Mutating an antibody Fv against an archaeal GYD domain-containing protein

The target is a GYD domain-containing protein from Archaea: MKCETQTQNVGIYGIYGTHTTEACPLFNEENRKLLLEVASTFENDASKKGIKVISMYHSGLEHTFEWIVEAPGAHAIQDLMVQTKVAKFNSTKIVPLRTTQDVVEYCQSIE

The starting Fv, numbered sequentially along its heavy (H:) and light (L:) chains: VH: QVQLLESGAELARPGASVKLSCKASGYTFTNAEYQWVRQRPGQGLEWIGAINDKYGVTRYSQKFKGKATLTADTSSSTASMQLSSLASEDSAVYYCAREEFIDEYWGQGTSVTVSS VL: DIQMTQSPSSLSASLGGKVTITCKANQDISGSVAWYQHKPGKGPRLLIYYASNLQSGISSRFSGSGSGRDYSFSISNLEPEDAATYYCLQEYGSTYTFGGGTKLEIK

Structure prediction before any mutation:
């Protein structure tokens, strides 16, 4: 009954970011303040664009992050990353994802 | 269903303070945001500010900095707005909303009257 | 705070007709606009979020579009219940701003 309004354009995306050692929040005060602000406001900002945060992980020694979201599309995610200024000091990739279960079901339908 | 119970109408003298409350029930979503909006007689809607339920982070319209103070108490599921140094221009209907992802739940409004 | 200029401030339209309301921001807000309906004695009602997305439970007679600084909101096939005041709200900045509102009368 609600499938028509819920899922038409929604997908799972990986947001993969990297930054230079000089830009790292561990060593850069300006970017550290920005990261702390992002950590407390990002989910609310995302929700205004129809983006649901599933998980947020960082690898400090690799200067990378991996954020998994459900979103209506990659452009909404790009707008969010620009609006929050995460894109100011990170180079980011936005990658459409499927669960392993989704892949299995799709493969089973090929015949 | 999410329900919001707003505090009752307020009558105040100039210079006083009032505290409006907005109690939420019927929710399981965490990290919601409460927003506060007002409408003065014959005027449009004005955004006052917001407070995040999980982290307590506040944001205020420039006009309402120093006028409004937002708090949230997760143990009682209540968001509050204190209005200080009341003047006649603060007479208005005040609304709260709870935002859970893209879902929004609005109160019916609380009247504040500042007698001149 | 980001400024929103909404026009017109009022309009009249006939049942079954179509109306369009506009908002202009004083900077690029990248689609971060919502549209609200407000009737006396009730809380505001969200109709459109992120410029063009229809809120759950809202009639497809309501629509939004735009980019950059310029945004439009339309109601098609007007019904008597559409008489209300409509507002845009920018949600790009850390502080939000309503447009001045458009009072819609159904004649």
């Amino acid at each position: 009954m609600k499938c028509e309004t819920q899922t038409q354009n929604v997908g799972i995306y990986g947001i993969y970011g990297t930054h230079t050692t000089e830009a790292c929040p561990l060593f850069n005060e300006e970017n550290r303040k920005l990261l702390l602000e992002v950590a407390s406001t990002f989910e609310n900002d995302a929700s205004k664009k129809g983006i649901k945060v599933i998980s947020m992980y960082h690898s400090g020694l690799e200067h990378t992050f991996e954020w998994i979201v459900e979103a209506p599309g990659a452009h909404a995610i790009q707008d969010l990353m620009v609006q929050t200024k995460v894109a100011k000091f990170n180079s980011t990739k936005i990658v459409p994802l499927r669960t392993t279960q989704d892949v299995v079901e799709y493969c089973q339908s090929i015949e | 269903q999410v329900q919001l119970l707003e505090s009752g109408a307020e009558l105040a003298r100039p210079g006083a303070s009032v505290k409006l409350s907005c109690k939420a029930s019927g929710y399981t979503f965490t990290n919601a945001e409460y927003q506060w909006v007002r409408q003065r007689p014959g005027q449009g809607l004005e955004w006052i500010g917001a407070i995040n339920d999980k982290y307590g982070v506040t944001r205020y319209s420039q006009k309402f900095k120093g006028k409004a103070t937002l708090t949230a108490d997760t143990s009682s599921s209540t968001a509050s707005m204190q209005l200080s140094s009341l003047a006649s221009e603060d007479s208005a209907v005040y609304y709260c909303a709870r935002e859970e992802f893209i879902d929004e739940y609005w109160g019916q409004g609380t009247s504040v009257t500042v007698s001149s | 705070d980001i400024q929103m200029t909404q026009s017109p401030s009022s309009l009249s339209a006939s049942l079954g007709g179509k109306v369009t309301i506009t908002c202009k921001a004083n900077q690029d807000i990248s689609g971060s606009v919502a549209w609200y309906q407000h009737k006396p004695g009730k809380g505001p009602r969200l109709l459109i979020y992120y410029a063009s997305n229809l809120q759950s439970g809202i009639s497809s007679r309501f629509s939004g579009s735009g980019s950059g600084r310029d945004y439009s909101f339309s109601i098609s096939n007007l019904e008597p219940e559409d008489a209300a005041t409509y507002y845009c709200l920018q949600e790009y900045g850390s502080t939000y701003t309503f447009g001045g509102g458009t009072k819609l009368e159904i004649k």

All structures and outcomes here are computational predictions, assessed at the binding interface rather than measured.

1. Q: What does H:Phe101Gly, in CDR-H3, do to the starting design? A: It ranks far better and becomes the template, the design on which further mutations are made. The phenylalanine lay against target Ser47, Gly50, Ile51 and Lys52, whereas glycine makes a backbone hydrogen bond to target Asn44. The pose shifts: H:Phe29 meets target Glu43, H:Asn52 moves its hydrogen bond from target Asn44 to the Ser40 backbone, and H:Tyr55 leaves Ser40. The bulky ring may have kept the Fv from this better seating.

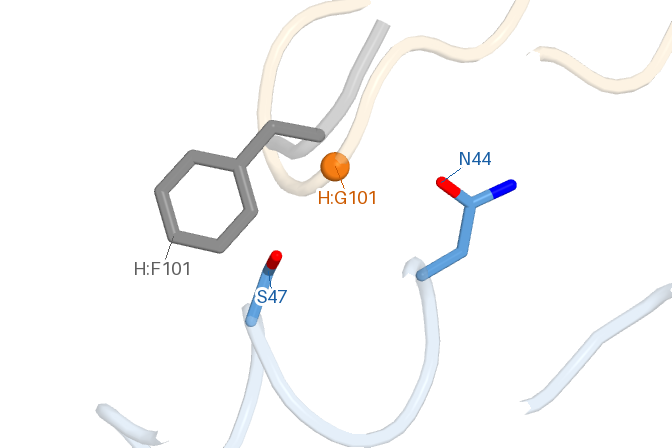
H:Phe101Gly with the old binder laid onto the new pose, showing the old side chain in gray, the new residue in orange and target Asn44 and Ser47 in blue. In every panel, a dashed line is a polar contact in that particular model; the text counts only contacts that most of the models share.

2. Q: How do H:Lys54Leu and H:Val57Tyr in CDR-H2 fare together with H:Gly101Asp in CDR-H3? A: The combination is predicted to be strongly deleterious. In the template, H:Lys54 has no stable contact, H:Val57 rests on target Leu36 and Ser40, and H:Gly101 bonds to target Asn44. The variant cannot be placed reliably. Crowding at H:57 or H:101 is plausible, but no single mutation can be blamed.

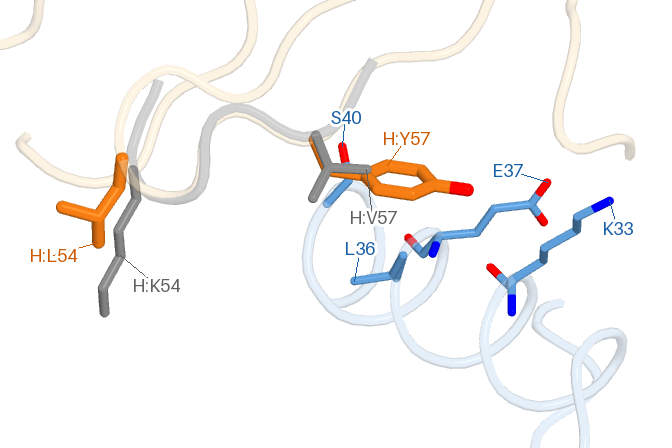
H:Val57Tyr and H:Lys54Leu, laid onto the template's pose, with target Lys33, Leu36, Glu37 and Ser40.

3. Q: What follows from the framework mutation L:Tyr49Lys? A: The design ranks far worse. The tyrosine lies against target Lys48, and with lysine there the prediction finds no dependable binding arrangement. Replacing an aromatic surface with a positive charge beside a target lysine is the likely problem.

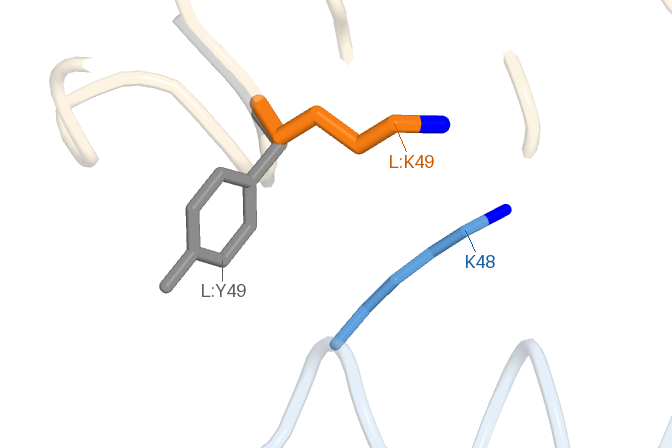
L:Tyr49Lys with target Lys48.

4. Q: What is the joint effect of H:Glu33Asn in CDR-H1, H:Ile102Val in CDR-H3 and L:Gly93Asp in CDR-L3? A: It is predicted to be beneficial, and all three enter the template. H:Asn33 hydrogen-bonds to the backbone of target Ser40, a residue the glutamate also bonded. H:Val102 keeps the isoleucine's packing against target Ser47 and Lys48. L:Asp93 forms a salt bridge with Lys85 in a target loop, where glycine had no lasting contact. Elsewhere, H:Glu99 gains a hydrogen bond to target Asn44, while H:Phe29 leaves target Glu43. The new charge pair may help, but its share is not isolated.

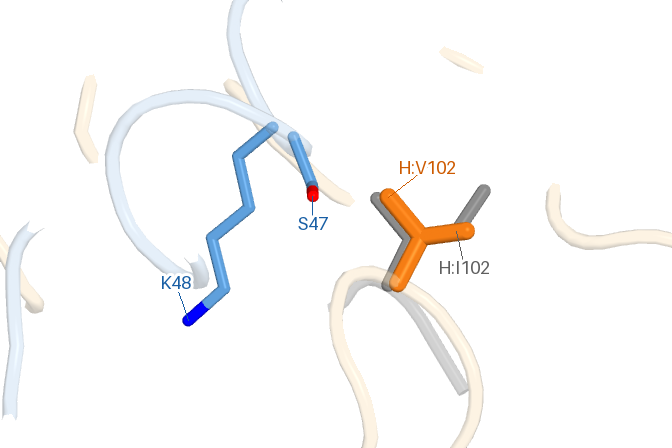
H:Ile102Val with target Ser47 and Lys48.

5. Q: How does H:Val57Ile in CDR-H2 compare with the template? A: It ranks about the same, so valine stays. Both branched side chains sit against target Leu36 and Ser40, suggesting that this patch has room for an extra carbon but gains nothing from it.

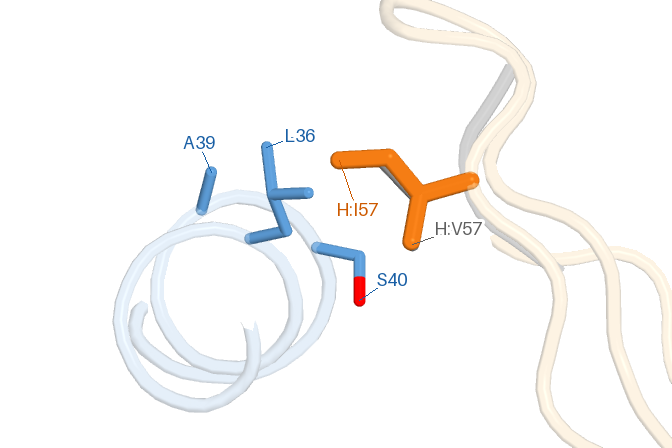
H:Val57Ile with target Leu36, Ala39 and Ser40.

6. Q: What does L:Asn53Gln do in CDR-L2? A: The mutation is predicted to be neutral and is not kept. Asparagine only grazes target Lys48, and glutamine makes no consistent contact, so little seems to depend on that touch.

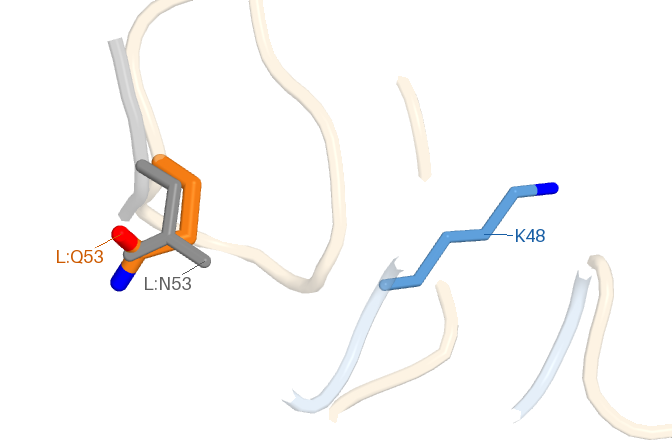
L:Asn53Gln with target Lys48.

7. Q: What happens when H:Asn33Pro in CDR-H1, H:Val57Pro in CDR-H2 and L:Tyr50Arg in CDR-L2 are combined? A: The variant ranks far worse, and no trustworthy pose emerges. In the template, both heavy-chain residues touch target Ser40, while L:Tyr50 lies against target Lys48 and Lys49 and hydrogen-bonds to the latter. Prolines could distort the backbone and arginine could repel the lysines, but this trial cannot separate those effects.

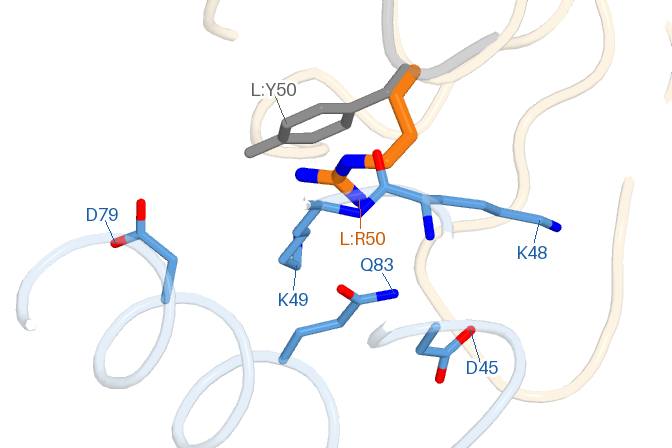
L:Tyr50Arg, laid onto the template's pose, with target Asp45, Lys48, Lys49, Asp79 and Gln83.

8. Q: What comes of removing a hydroxyl from CDR-L3 with L:Tyr92Phe? A: The change is predicted to be deleterious. The ring still contacts target Gln83, but the residue's backbone hydrogen bond to it disappears, and L:Ser32 bonds to Gln83 instead. Because the lost bond comes from the backbone, the hydroxyl presumably acts indirectly, perhaps by positioning the loop.

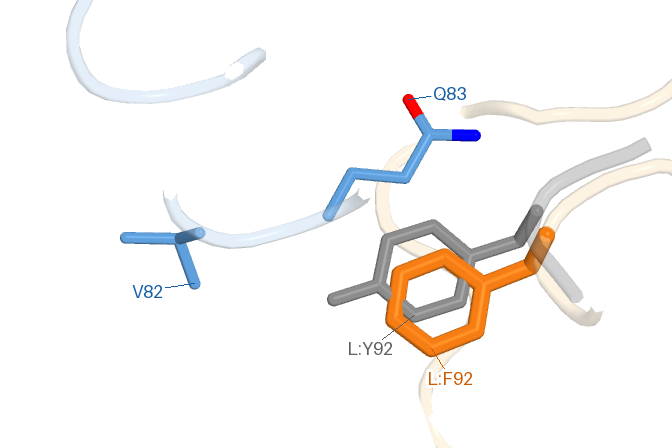
L:Tyr92Phe with target Val82 and Gln83.

9. Q: How does the framework mutation L:Tyr49Arg fare? A: It ranks far worse than the template. Arginine preserves the packing against target Lys48 but brings like charges together. L:Tyr96 gains a hydrogen bond to that lysine, while H:Glu99 loses its bond to target Asn44. Taken with trial 3, this suggests that positive charge is poorly tolerated here.

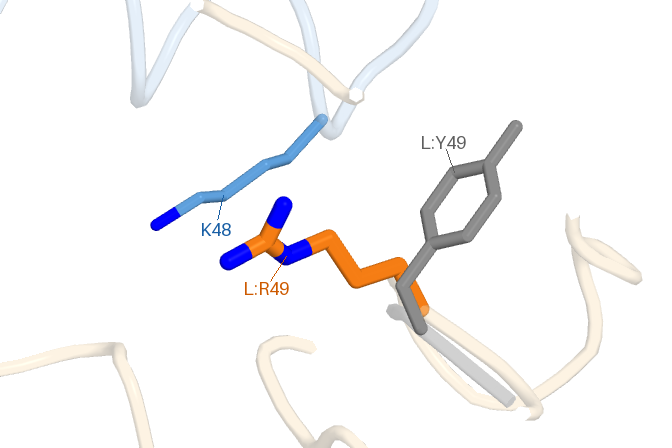
L:Tyr49Arg with target Lys48.

10. Q: What is the effect of L:Ser32Asp in CDR-L1? A: A strongly deleterious effect is predicted. Serine only brushes target Lys49 and Gln83. Aspartate forms a salt bridge with target Lys48 and a hydrogen bond to Gln83, but sits close to target Asp45. H:Glu99 also loses its own bridge to Lys48, and L:Glu91 its backbone bond to Gln83. Repulsion and displaced partners probably outweigh the new bonds.

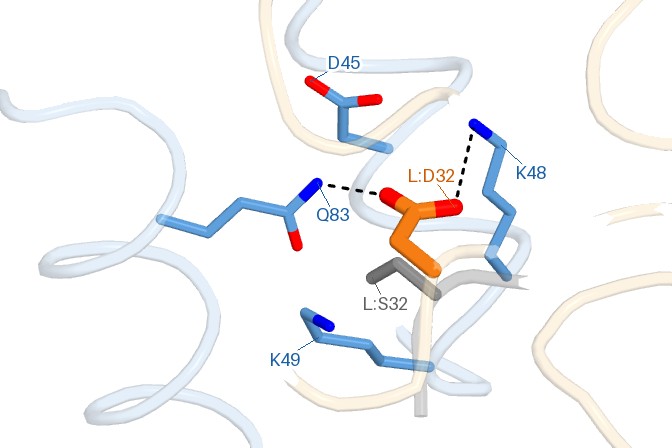
L:Ser32Asp with target Asp45, Lys48, Lys49 and Gln83.

11. Q: Where does L:Tyr50Trp in CDR-L2 leave the design? A: It ranks far worse. The larger ring extends the packing from target Lys48 and Lys49 to Asp45 and Gln83, but gives up the hydrogen bond to Lys49. Although H:Asn31 and L:Tyr92 gain contacts, H:Arg59 leaves target Thr41, and the bonds from H:Glu99 to target Asn44 and from L:Glu91 to target Gln83 break. The added bulk appears to unsettle the wider interface.

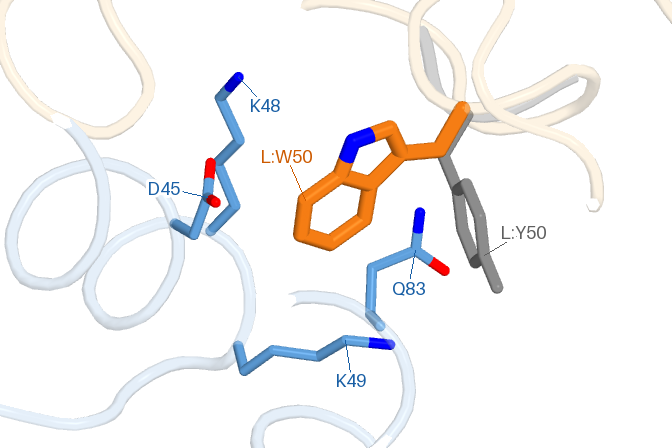
L:Tyr50Trp, with the old binder laid onto the new pose, beside target Asp45, Lys48, Lys49 and Gln83.

12. Q: What does L:Ser94Arg do in CDR-L3? A: The prediction is neutral, and the template keeps serine. Its hydrogen bond to target Glu37 gives way to a salt bridge, and arginine also lies along target Glu37, Thr41 and Thr84, bonding to Thr41 and the Thr84 backbone. These richer contacts do not explain the unchanged ranking, though immobilizing a long, charged side chain may offset them.

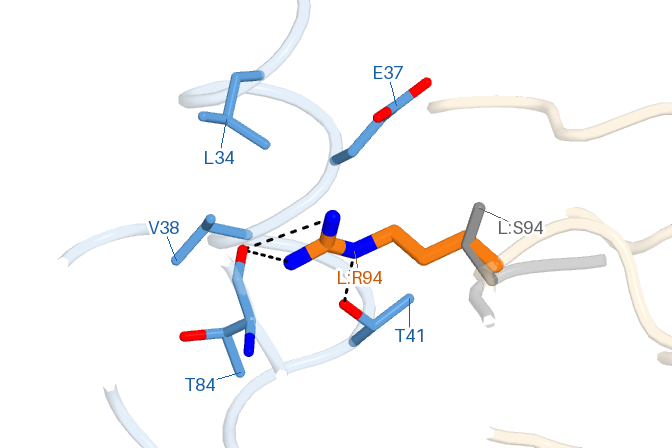
L:Ser94Arg with target Leu34, Glu37, Val38, Thr41 and Thr84.

13. Q: How do H:Asn33Ser in CDR-H1, H:Gly101Met in CDR-H3 and L:Tyr92His in CDR-L3 perform together? A: They are predicted to be strongly deleterious. Serine loses the hydrogen bond to the target Ser40 backbone, and histidine scarcely reaches target Gln83. Methionine keeps the backbone bond to target Asn44 and adds contact with Ser47, while H:Glu99 loses its bond to Asn44. Looser contact at Ser40 and Gln83 may contribute, but the individual effects are unresolved.

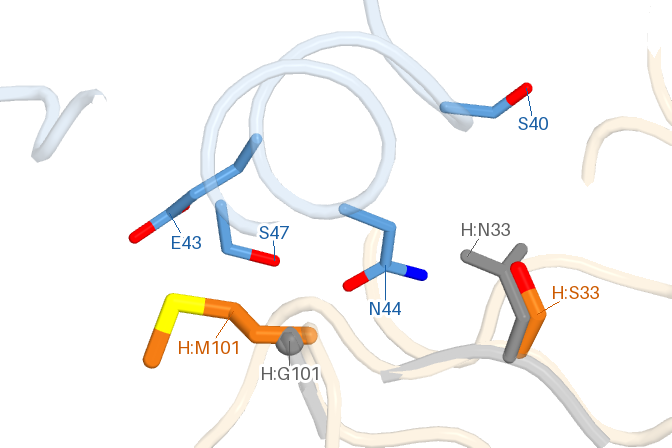
H:Gly101Met and H:Asn33Ser with target Ser40, Glu43, Asn44 and Ser47.

14. Q: What comes of shortening an acidic CDR-L3 side chain with L:Glu91Asp? A: The design ranks better and becomes the template. Like glutamate, aspartate touches target Lys48, forms a salt bridge with it and makes a backbone hydrogen bond to target Gln83. L:Tyr50 loses its bond to target Lys49. The contacts do not account for the gain, although a shorter side chain may hold the same bridge with less loss of freedom.

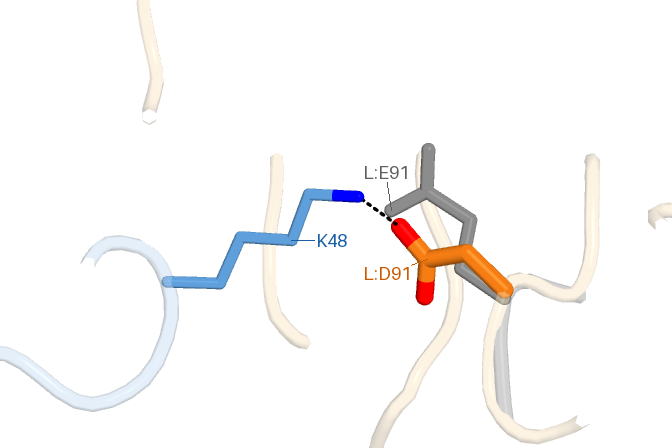
L:Glu91Asp with target Lys48.

15. Q: What is the effect of H:Asp53Pro in CDR-H2? A: It is predicted to be neutral and is not carried forward. Neither residue has a persistent target contact, and the loop seems to accommodate proline here.

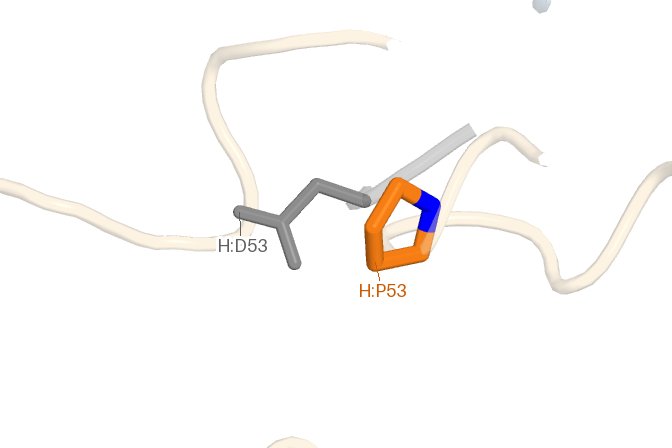
H:Asp53Pro, with no target residue near enough to be drawn.

The best design overall comes from trial 14 and carries H:Glu33Asn, H:Phe101Gly, H:Ile102Val, L:Glu91Asp and L:Gly93Asp. It ranks far better than the start, and its interface is predicted with moderate confidence.

Its sequence: VH: QVQLLESGAELARPGASVKLSCKASGYTFTNANYQWVRQRPGQGLEWIGAINDKYGVTRYSQKFKGKATLTADTSSSTASMQLSSLASEDSAVYYCAREEGVDEYWGQGTSVTVSS VL: DIQMTQSPSSLSASLGGKVTITCKANQDISGSVAWYQHKPGKGPRLLIYYASNLQSGISSRFSGSGSGRDYSFSISNLEPEDAATYYCLQDYDSTYTFGGGTKLEIK

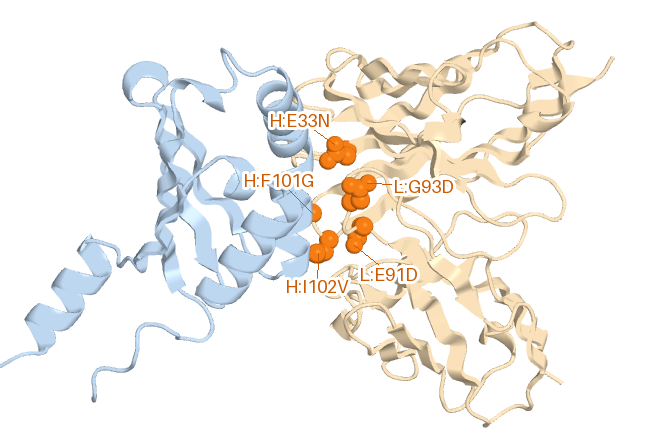
The final complex, with the target in pale blue, the binder in pale orange and side chains that differ from the start as orange spheres.

The predictions favor a binder that surrounds target Lys48 with acids at H:99 and L:91, preferably aspartate at the latter, tyrosines at L:49 and L:50, and a branched aliphatic residue at H:102. Along the neighboring helical surface, they favor glycine at H:101 by target Asn44, and valine or isoleucine at H:57 against target Leu36 and Ser40. Asparagines at H:33 and H:52 bond to the Ser40 backbone in the best model. In CDR-L3, tyrosine at L:92 suits target Gln83, and aspartate at L:93 pairs with target Lys85, though the mutations at H:33, H:102 and L:93 are supported only as a group.

The predictions disfavor positive charge at L:49, aspartate at L:32 near target Asp45, tryptophan at L:50, and phenylalanine at H:101 or L:92. On this surface, they reward compact side chains that preserve the network around target Asn44, Lys48 and Gln83 more than larger ones that simply add contacts.